The binder covered a patch of β-sheet and an adjoining loop on a bacterial beta-hydroxyacyl-ACP dehydratase, a surface that mixed hydrophobic side chains with polar and charged ones.

Target sequence: MRFFLLDRVTELVPGKHAVGIKCVTLTDQTLHDHFPEHPIFPGTLLVEGMAQLAGLLLEATLKEDGKPVRRAILGQIDKAKFKGPAVPGDRIRITARIQTTLEAAARVEVEAHVEDTRIAHATLTFMMREVASERVHEERRALYRLWTAGLSVPIP

Starting minibinder: GVEEKIDRLYDEFVKKKKGKITPKVKEALEDVLEEVKSNAEEYSEDETLDLLQTLLQAAFNIYRNQ

The predicted pose of the binder on its target:
Amino acid sequence: MRFFLLDRVTELVPGKHAVGIKCVTLTDQTLHDHFPEHPIFPGTLLVEGMAQLAGLLLEATLKEDGKPVRRAILGQIDKAKFKGPAVPGDRIRITARIQTTLEAAARVEVEAHVEDTRIAHATLTFMMREVASERVHEERRALYRLWTAGLSVPIP
Amino acid sequence: GVEEKIDRLYDEFVKKKKGKITPKVKEALEDVLEEVKSNAEEYSEDETLDLLQTLLQAAFNIYRNQ
Repeated sequence: MRFFLLDRVTELVPGKHAVGIKCVTLTDQTLHDHFPEHPIFPGTLLVEGMAQLAGLLLEATLKEDGKPVRRAILGQIDKAKFKGPAVPGDRIRITARIQTTLEAAARVEVEAHVEDTRIAHATLTFMMREVASERVHEERRALYRLWTAGLSVPIP
Repeated sequence: GVEEKIDRLYDEFVKKKKGKITPKVKEALEDVLEEVKSNAEEYSEDETLDLLQTLLQAAFNIYRNQ
């Protein structure tokens, strides 16, 4: 996959919240494939970006040294609302805030803004599962390093 | 009490999914039930039942696609 659903994570506070950024550009291949005459950033991709940020937050929150790595798997989306598309030139600010954590599950509230306008929000429910594939872990860590460059929080 | 409502919500959830519950799905649903019961005192009744419903749906969604 050559396009990114997040460009940078600017805040990562385990146990509390995370903030990420997605910049929408005319060079995003996804926009041209779906709506060539009216390029927009689709709500479905926005939800995926929100889920990726929330997953990182949960994995960083629930990381336990000496235990197998668990990854967040999105299982349910609730109360989803989308108030309008993001378009090329927009800088989407995504926030994720932990609502509830249990041993193997969590709920995260997510929002997206362009400037001062909230363009989306949802409640996401994740299950935390062990993943045996080291290839999956290596690919996830590589992505997380790109996003969190400059932050000092340990990478899950 | 809340445990009776938890059991009722669980039973109704399972009944609605009749025929779609594999052994993996059943195990995941039972794990969710036990975890919610173990943490029920940390939340109000309404929060506990909402949490149970969302976690059961999440577990079902994840494991039915395995």

The binder met this surface with its second and third helices. Its residues ran to 66, and all higher numbers below belong to the target. Every structure and binding effect here was a computational prediction, plausible but unmeasured. Each step mutated the baseline, meaning the best design so far.

## Step 1: N39D/T54L/L55Q

Binder Asn39 rested against target Leu102 and Leu55 against Ala105, while Thr54 grazed Gln76, Asp78, Arg107 and Thr125. Computed binding went down sharply. No reliable pose emerged, but the mutations may have mismatched polarity, placing leucine among polar residues and glutamine beside nonpolar ones.

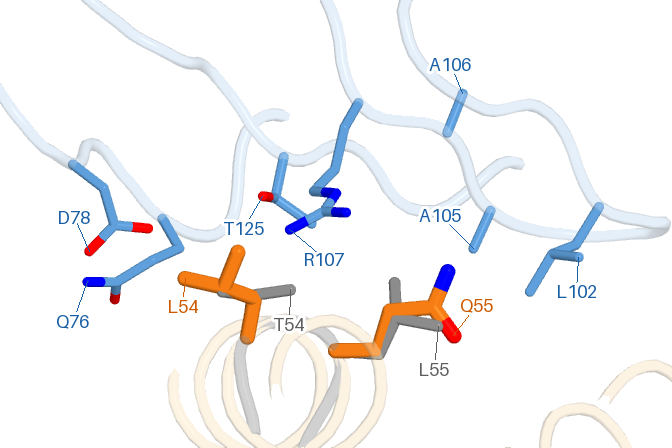
T54L/L55Q overlaid on the baseline pose near Asp78, Ala105 and Arg107, with old side chains gray, new ones orange and target residues blue. The close-ups each come from a single predicted structure, whose polar contacts are dashed; a bond that most other predictions lack is treated as absent in the text.

## Step 2: L51M

Leu51, on helix 3, lay against target Thr100 and Arg107. The mutant underperformed in silico and could not be placed with confidence. In these surroundings, branched leucine perhaps fitted better than the longer, more flexible methionine.

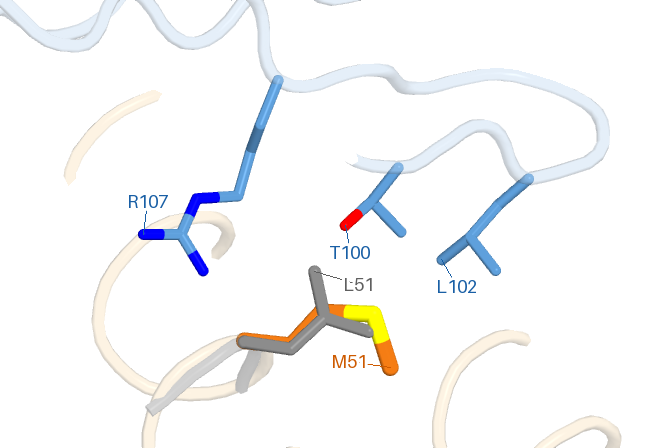
L51M beside target Thr100, Leu102 and Arg107.

## Step 3: Q57H/I62E/Q66W

Gln57 touched target Gln76, Ile62 covered Ile73, Leu74, Gly75 and Met127, and terminal Gln66 brushed Arg129. This combination underperformed badly in silico. Its pose was uncertain, though a charge on the hydrophobic patch beneath position 62 was a likely liability.

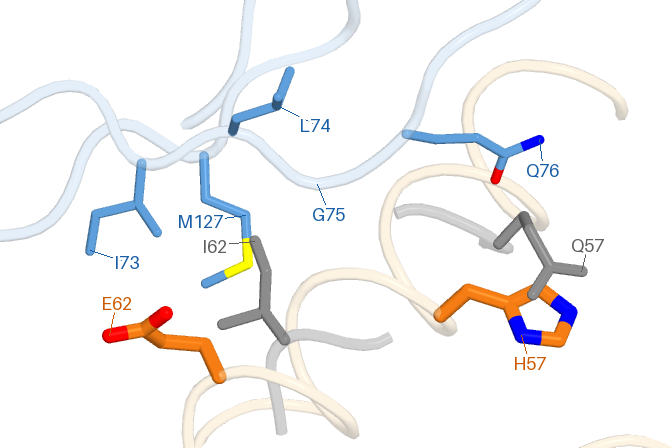
Q57H/I62E near target Ile73, Gln76 and Met127.

## Step 4: V32A/E35A/Y63F

Val32 skimmed target Met127, Glu35 hydrogen-bonded to the loop backbone at Glu103 and Ala104, and Tyr63 hydrogen-bonded to Arg129. Computed binding dropped steeply, leaving no trustworthy pose. Alanine and phenylalanine side chains cannot form those hydrogen bonds, which may have contributed.

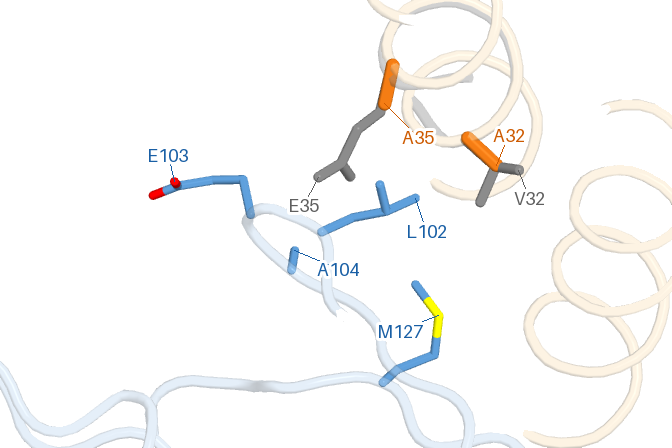
V32A/E35A overlaid on the baseline pose near target Glu103, Ala104 and Met127.

## Step 5: V32G/L55Q/I62V

Val32 lightly touched target Met127, Leu55 met Ala105, and Ile62 covered the patch around Ile73. In silico, the variant underperformed by a wide margin. Without a dependable pose the cause stayed open: glycine could have loosened helix 2, and all three mutations reduced hydrophobic surface.

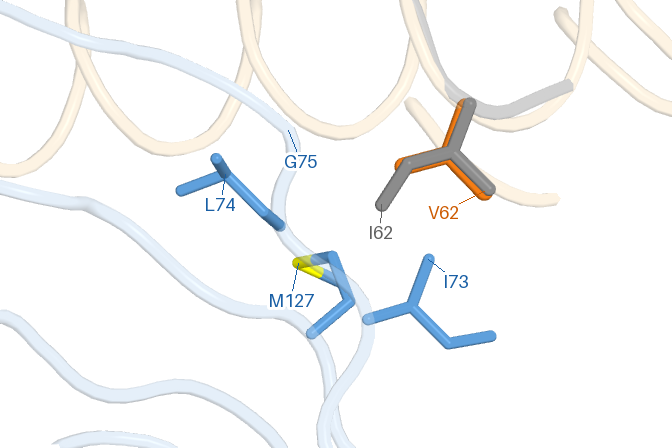
I62V overlaid on the baseline pose near target Ile73, Leu74, Gly75 and Met127.

## Step 6: D50R/L55M/Q66Y

Asp50 formed a salt bridge with target Arg107, Leu55 contacted Ala105, and Gln66 grazed Arg129. Computed binding went far down, and the binder's placement became unclear. Setting one arginine opposite another plausibly turned attraction into repulsion, although that mutation was not tested alone.

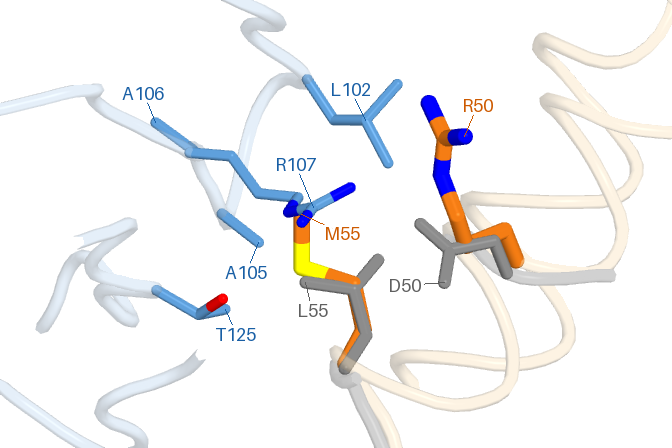
D50R/L55M near target Ala105 and Arg107.

## Step 7: A58V

Ala58 sat against target Gly75 and Thr125. This single mutation sent computed binding down sharply. No convincing pose remained, suggesting that helix 3 lay too close to the sheet here to accommodate a branched side chain.

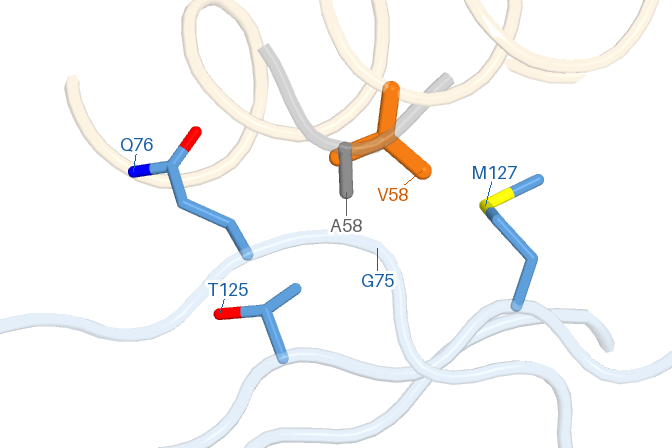
A58V among target Gly75, Gln76, Thr125 and Met127.

## Step 8: L51S/A59R/N61Q

Leu51 contacted target Thr100 and Arg107, Ala59 touched Met127, and Asn61 hydrogen-bonded to Gln76 and the Gly75 backbone. The design greatly underperformed in silico and lacked a reliable pose. Lost packing, crowding by arginine and altered hydrogen-bond geometry were all possible causes.

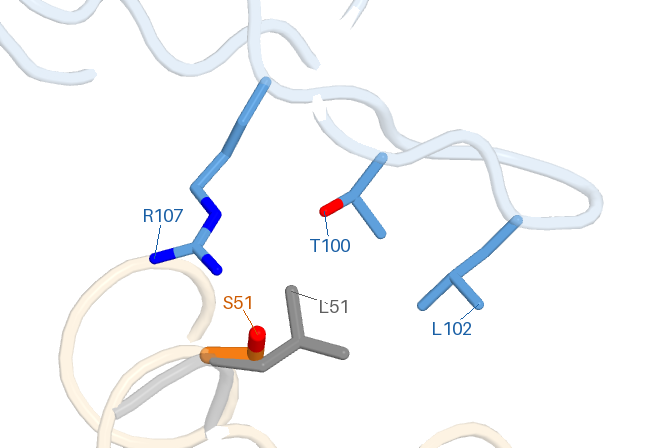
L51S overlaid on the baseline pose near target Thr100, Leu102 and Arg107.

## Step 9: D31T

Asp31, on helix 2, had no consistent target contact. Computed binding went up, and D31T entered the baseline. Thr31 only grazed target Ala104, but Val32 now packed against Met127 and Glu35 against Ala104. Removing a negative charge near the loop bearing Glu103 may have let the helix settle closer.

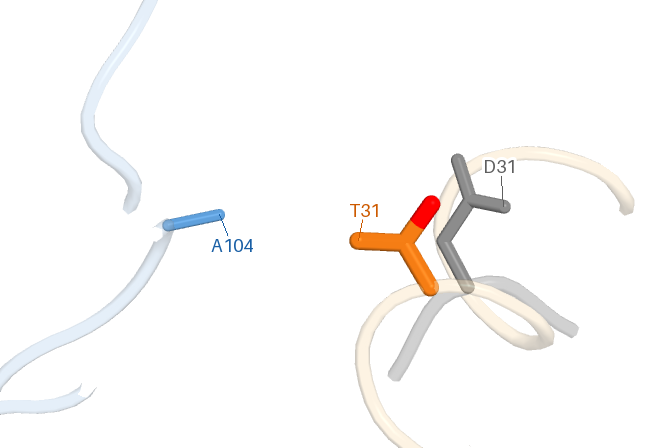
D31T beside target Ala104.

## Step 10: L51M

In the new baseline, Leu51 still leaned on target Thr100 and Arg107. The mutant underperformed in silico. Met51 kept Thr100 and reached Leu102 but lost Arg107, apparently a poor exchange.

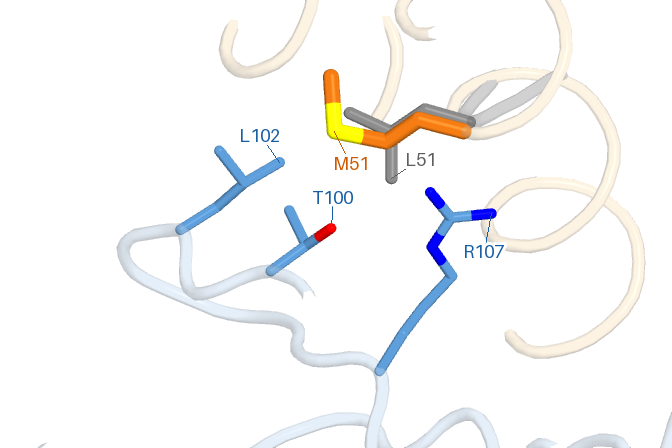
L51M with target Thr100, Leu102 and Arg107.

## Step 11: T54S

Thr54 by now hydrogen-bonded to target Arg107. The serine variant outperformed the baseline in silico and replaced it. Ser54 bonded to Asp78 instead, Leu55 gained packing against Thr125, and Gln66 lost a hydrogen bond to Arg129. Dropping a methyl group while keeping the hydroxyl probably eased the fit in this polar spot.

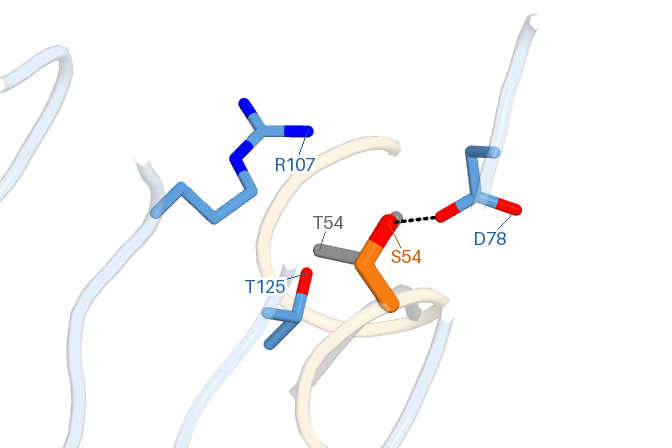
T54S among target Asp78, Arg107 and Thr125.

## Step 12: E35N/N39F/L51K

Glu35 held the target loop from Leu102 to Ala104, Asn39 touched Leu102, and Leu51 met Thr100 and Arg107. A large fall in computed binding followed, with no credible pose. Asparagine may have been too short to reach the loop backbone, and lysine may have repelled Arg107.

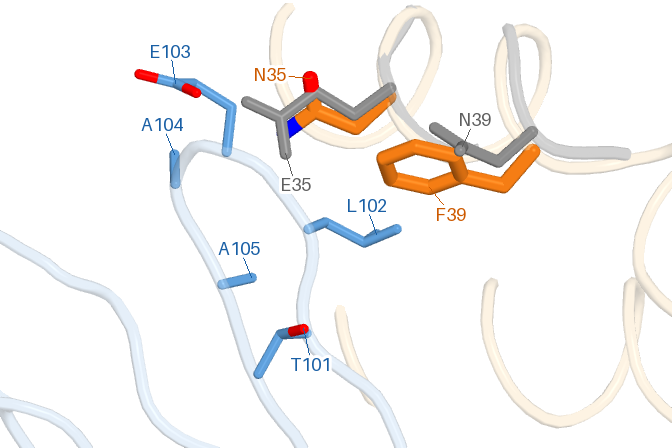
E35N/N39F overlaid on the baseline pose near target Leu102, Glu103 and Ala104.

## Step 13: K15E/E47Q/I62V

Lys15 and Glu47 made no lasting target contact, whereas Ile62 covered Ile73, Leu74, Gly75 and Met127. Computed binding rose, and all three mutations were kept.

Glu15 and Gln47 stayed out of the interface, and Val62 retained only Ile73 and Met127. Ala58 and Tyr63 gained packing against Met127 as Val32 lost it, and Asn61 settled against Gly75. The smaller valine may have let helix 3 sit closer, though the charge changes could also have mattered. The loss in step 5 therefore probably owed more to the mutations accompanying I62V.

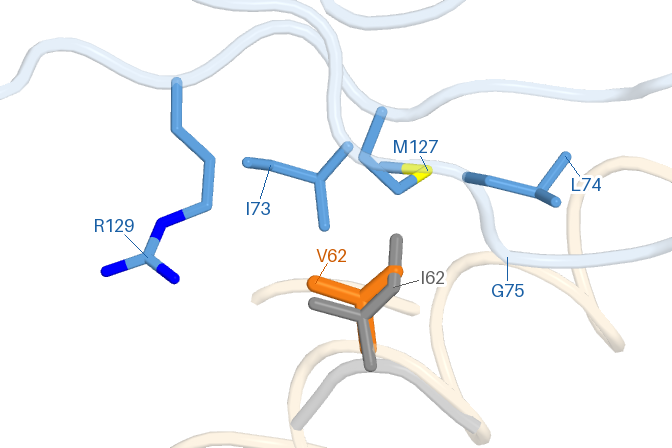
I62V near target Ile73, Gly75 and Met127.

## Step 14: E35Y/Q57L/V62W

Glu35 hydrogen-bonded to the target loop, Gln57 lay against Gln76, and Val62 touched Ile73 and Met127. The variant underperformed heavily in silico. Its pose was unresolved, but tyrosine likely disrupted the loop bonds, and tryptophan may have been too bulky.

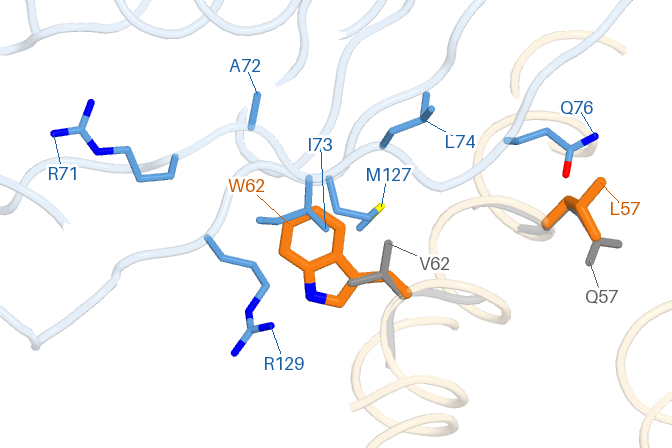
Q57L/V62W overlaid on the baseline pose near target Ile73, Gln76 and Met127.

## Step 15: E42K/L51M/L55A

Glu42 had no stable target contact, Leu51 rested on Thr100 and Arg107, and Leu55 now only skimmed Leu102, Ala105, Ala106, Thr125 and Met127. The combination outperformed the baseline in silico and was carried forward.

Met51 spread across Thr100, Leu102, Ala105, Ala106 and Arg107, while Ala55 made light contact and Lys42 no steady contact. Binder Tyr43 gained packing against Thr100 and a hydrogen bond to the Thr101 backbone. Ser54 lost its bond to Asp78 but packed against Arg107, and Asn61 lost its packing against Gly75. Since L51M alone had twice lowered computed binding, shrinking position 55, a helical turn away, plausibly made room for methionine, although a role for E42K was not excluded.

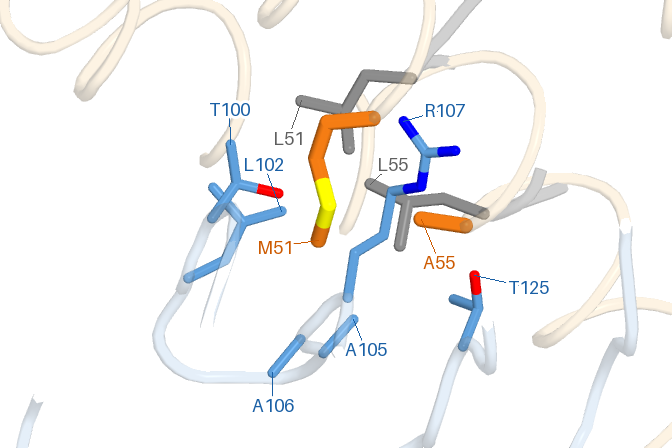
L51M/L55A near target Thr100, Leu102, Ala105, Ala106 and Arg107.

## Step 16: Q66N

Gln66, at the binder's tip, brushed target Arg129. Computed binding was essentially unchanged, and the baseline stayed. Asn66 touched Arg129 just as lightly, so the amide's length seemed to matter little.

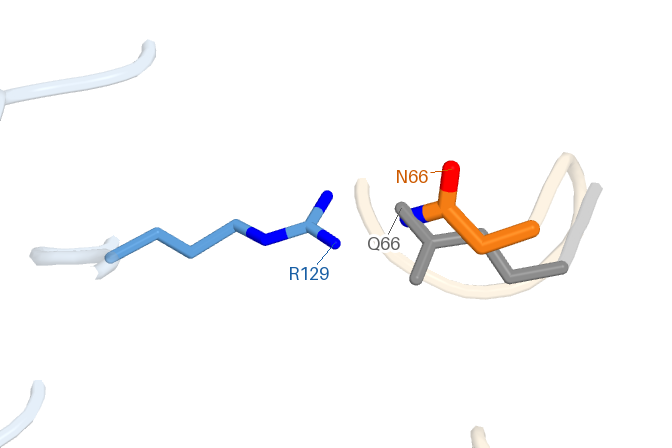
Q66N beside target Arg129.

## The resulting design

The best design came from step 15 and carried K15E/D31T/E42K/E47Q/L51M/T54S/L55A/I62V. It far outperformed the start in silico, with a confidently predicted interface.

Final sequence: GVEEKIDRLYDEFVEKKKGKITPKVKEALETVLEEVKSNAEKYSEDQTLDMLQSALQAAFNVYRNQ

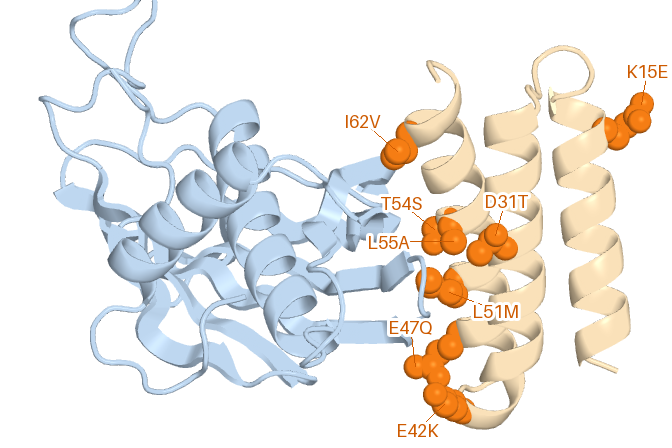
The final complex, with the target pale blue, the binder pale orange and mutated side chains as orange spheres.

Along the target's sheet, the predictions favored small side chains on binder helix 3: Ala58 over Gly75 and Thr125, Ala59 against Met127, Val62 on Ile73 and Met127, and Ser54, which finally hydrogen-bonded to Arg107 and Thr125. Larger residues flanked them, with Tyr63 on Met127 and Arg129, and Met51 reaching toward Leu102 when accompanied by Ala55.

They also favored keeping the binder's polar anchors: Glu35 and Tyr43 on the backbone in and beside the target loop, acidic Asp50 opposite Arg107, and Asn61 at Gly75 and Gln76. Neutral threonine was preferred to aspartate at position 31. The clearest things to avoid were added bulk at 58 and methionine at 51 on its own. Combined mutations argued more tentatively against positive charge facing Arg107, charge or a large ring at 62, and replacing Glu35.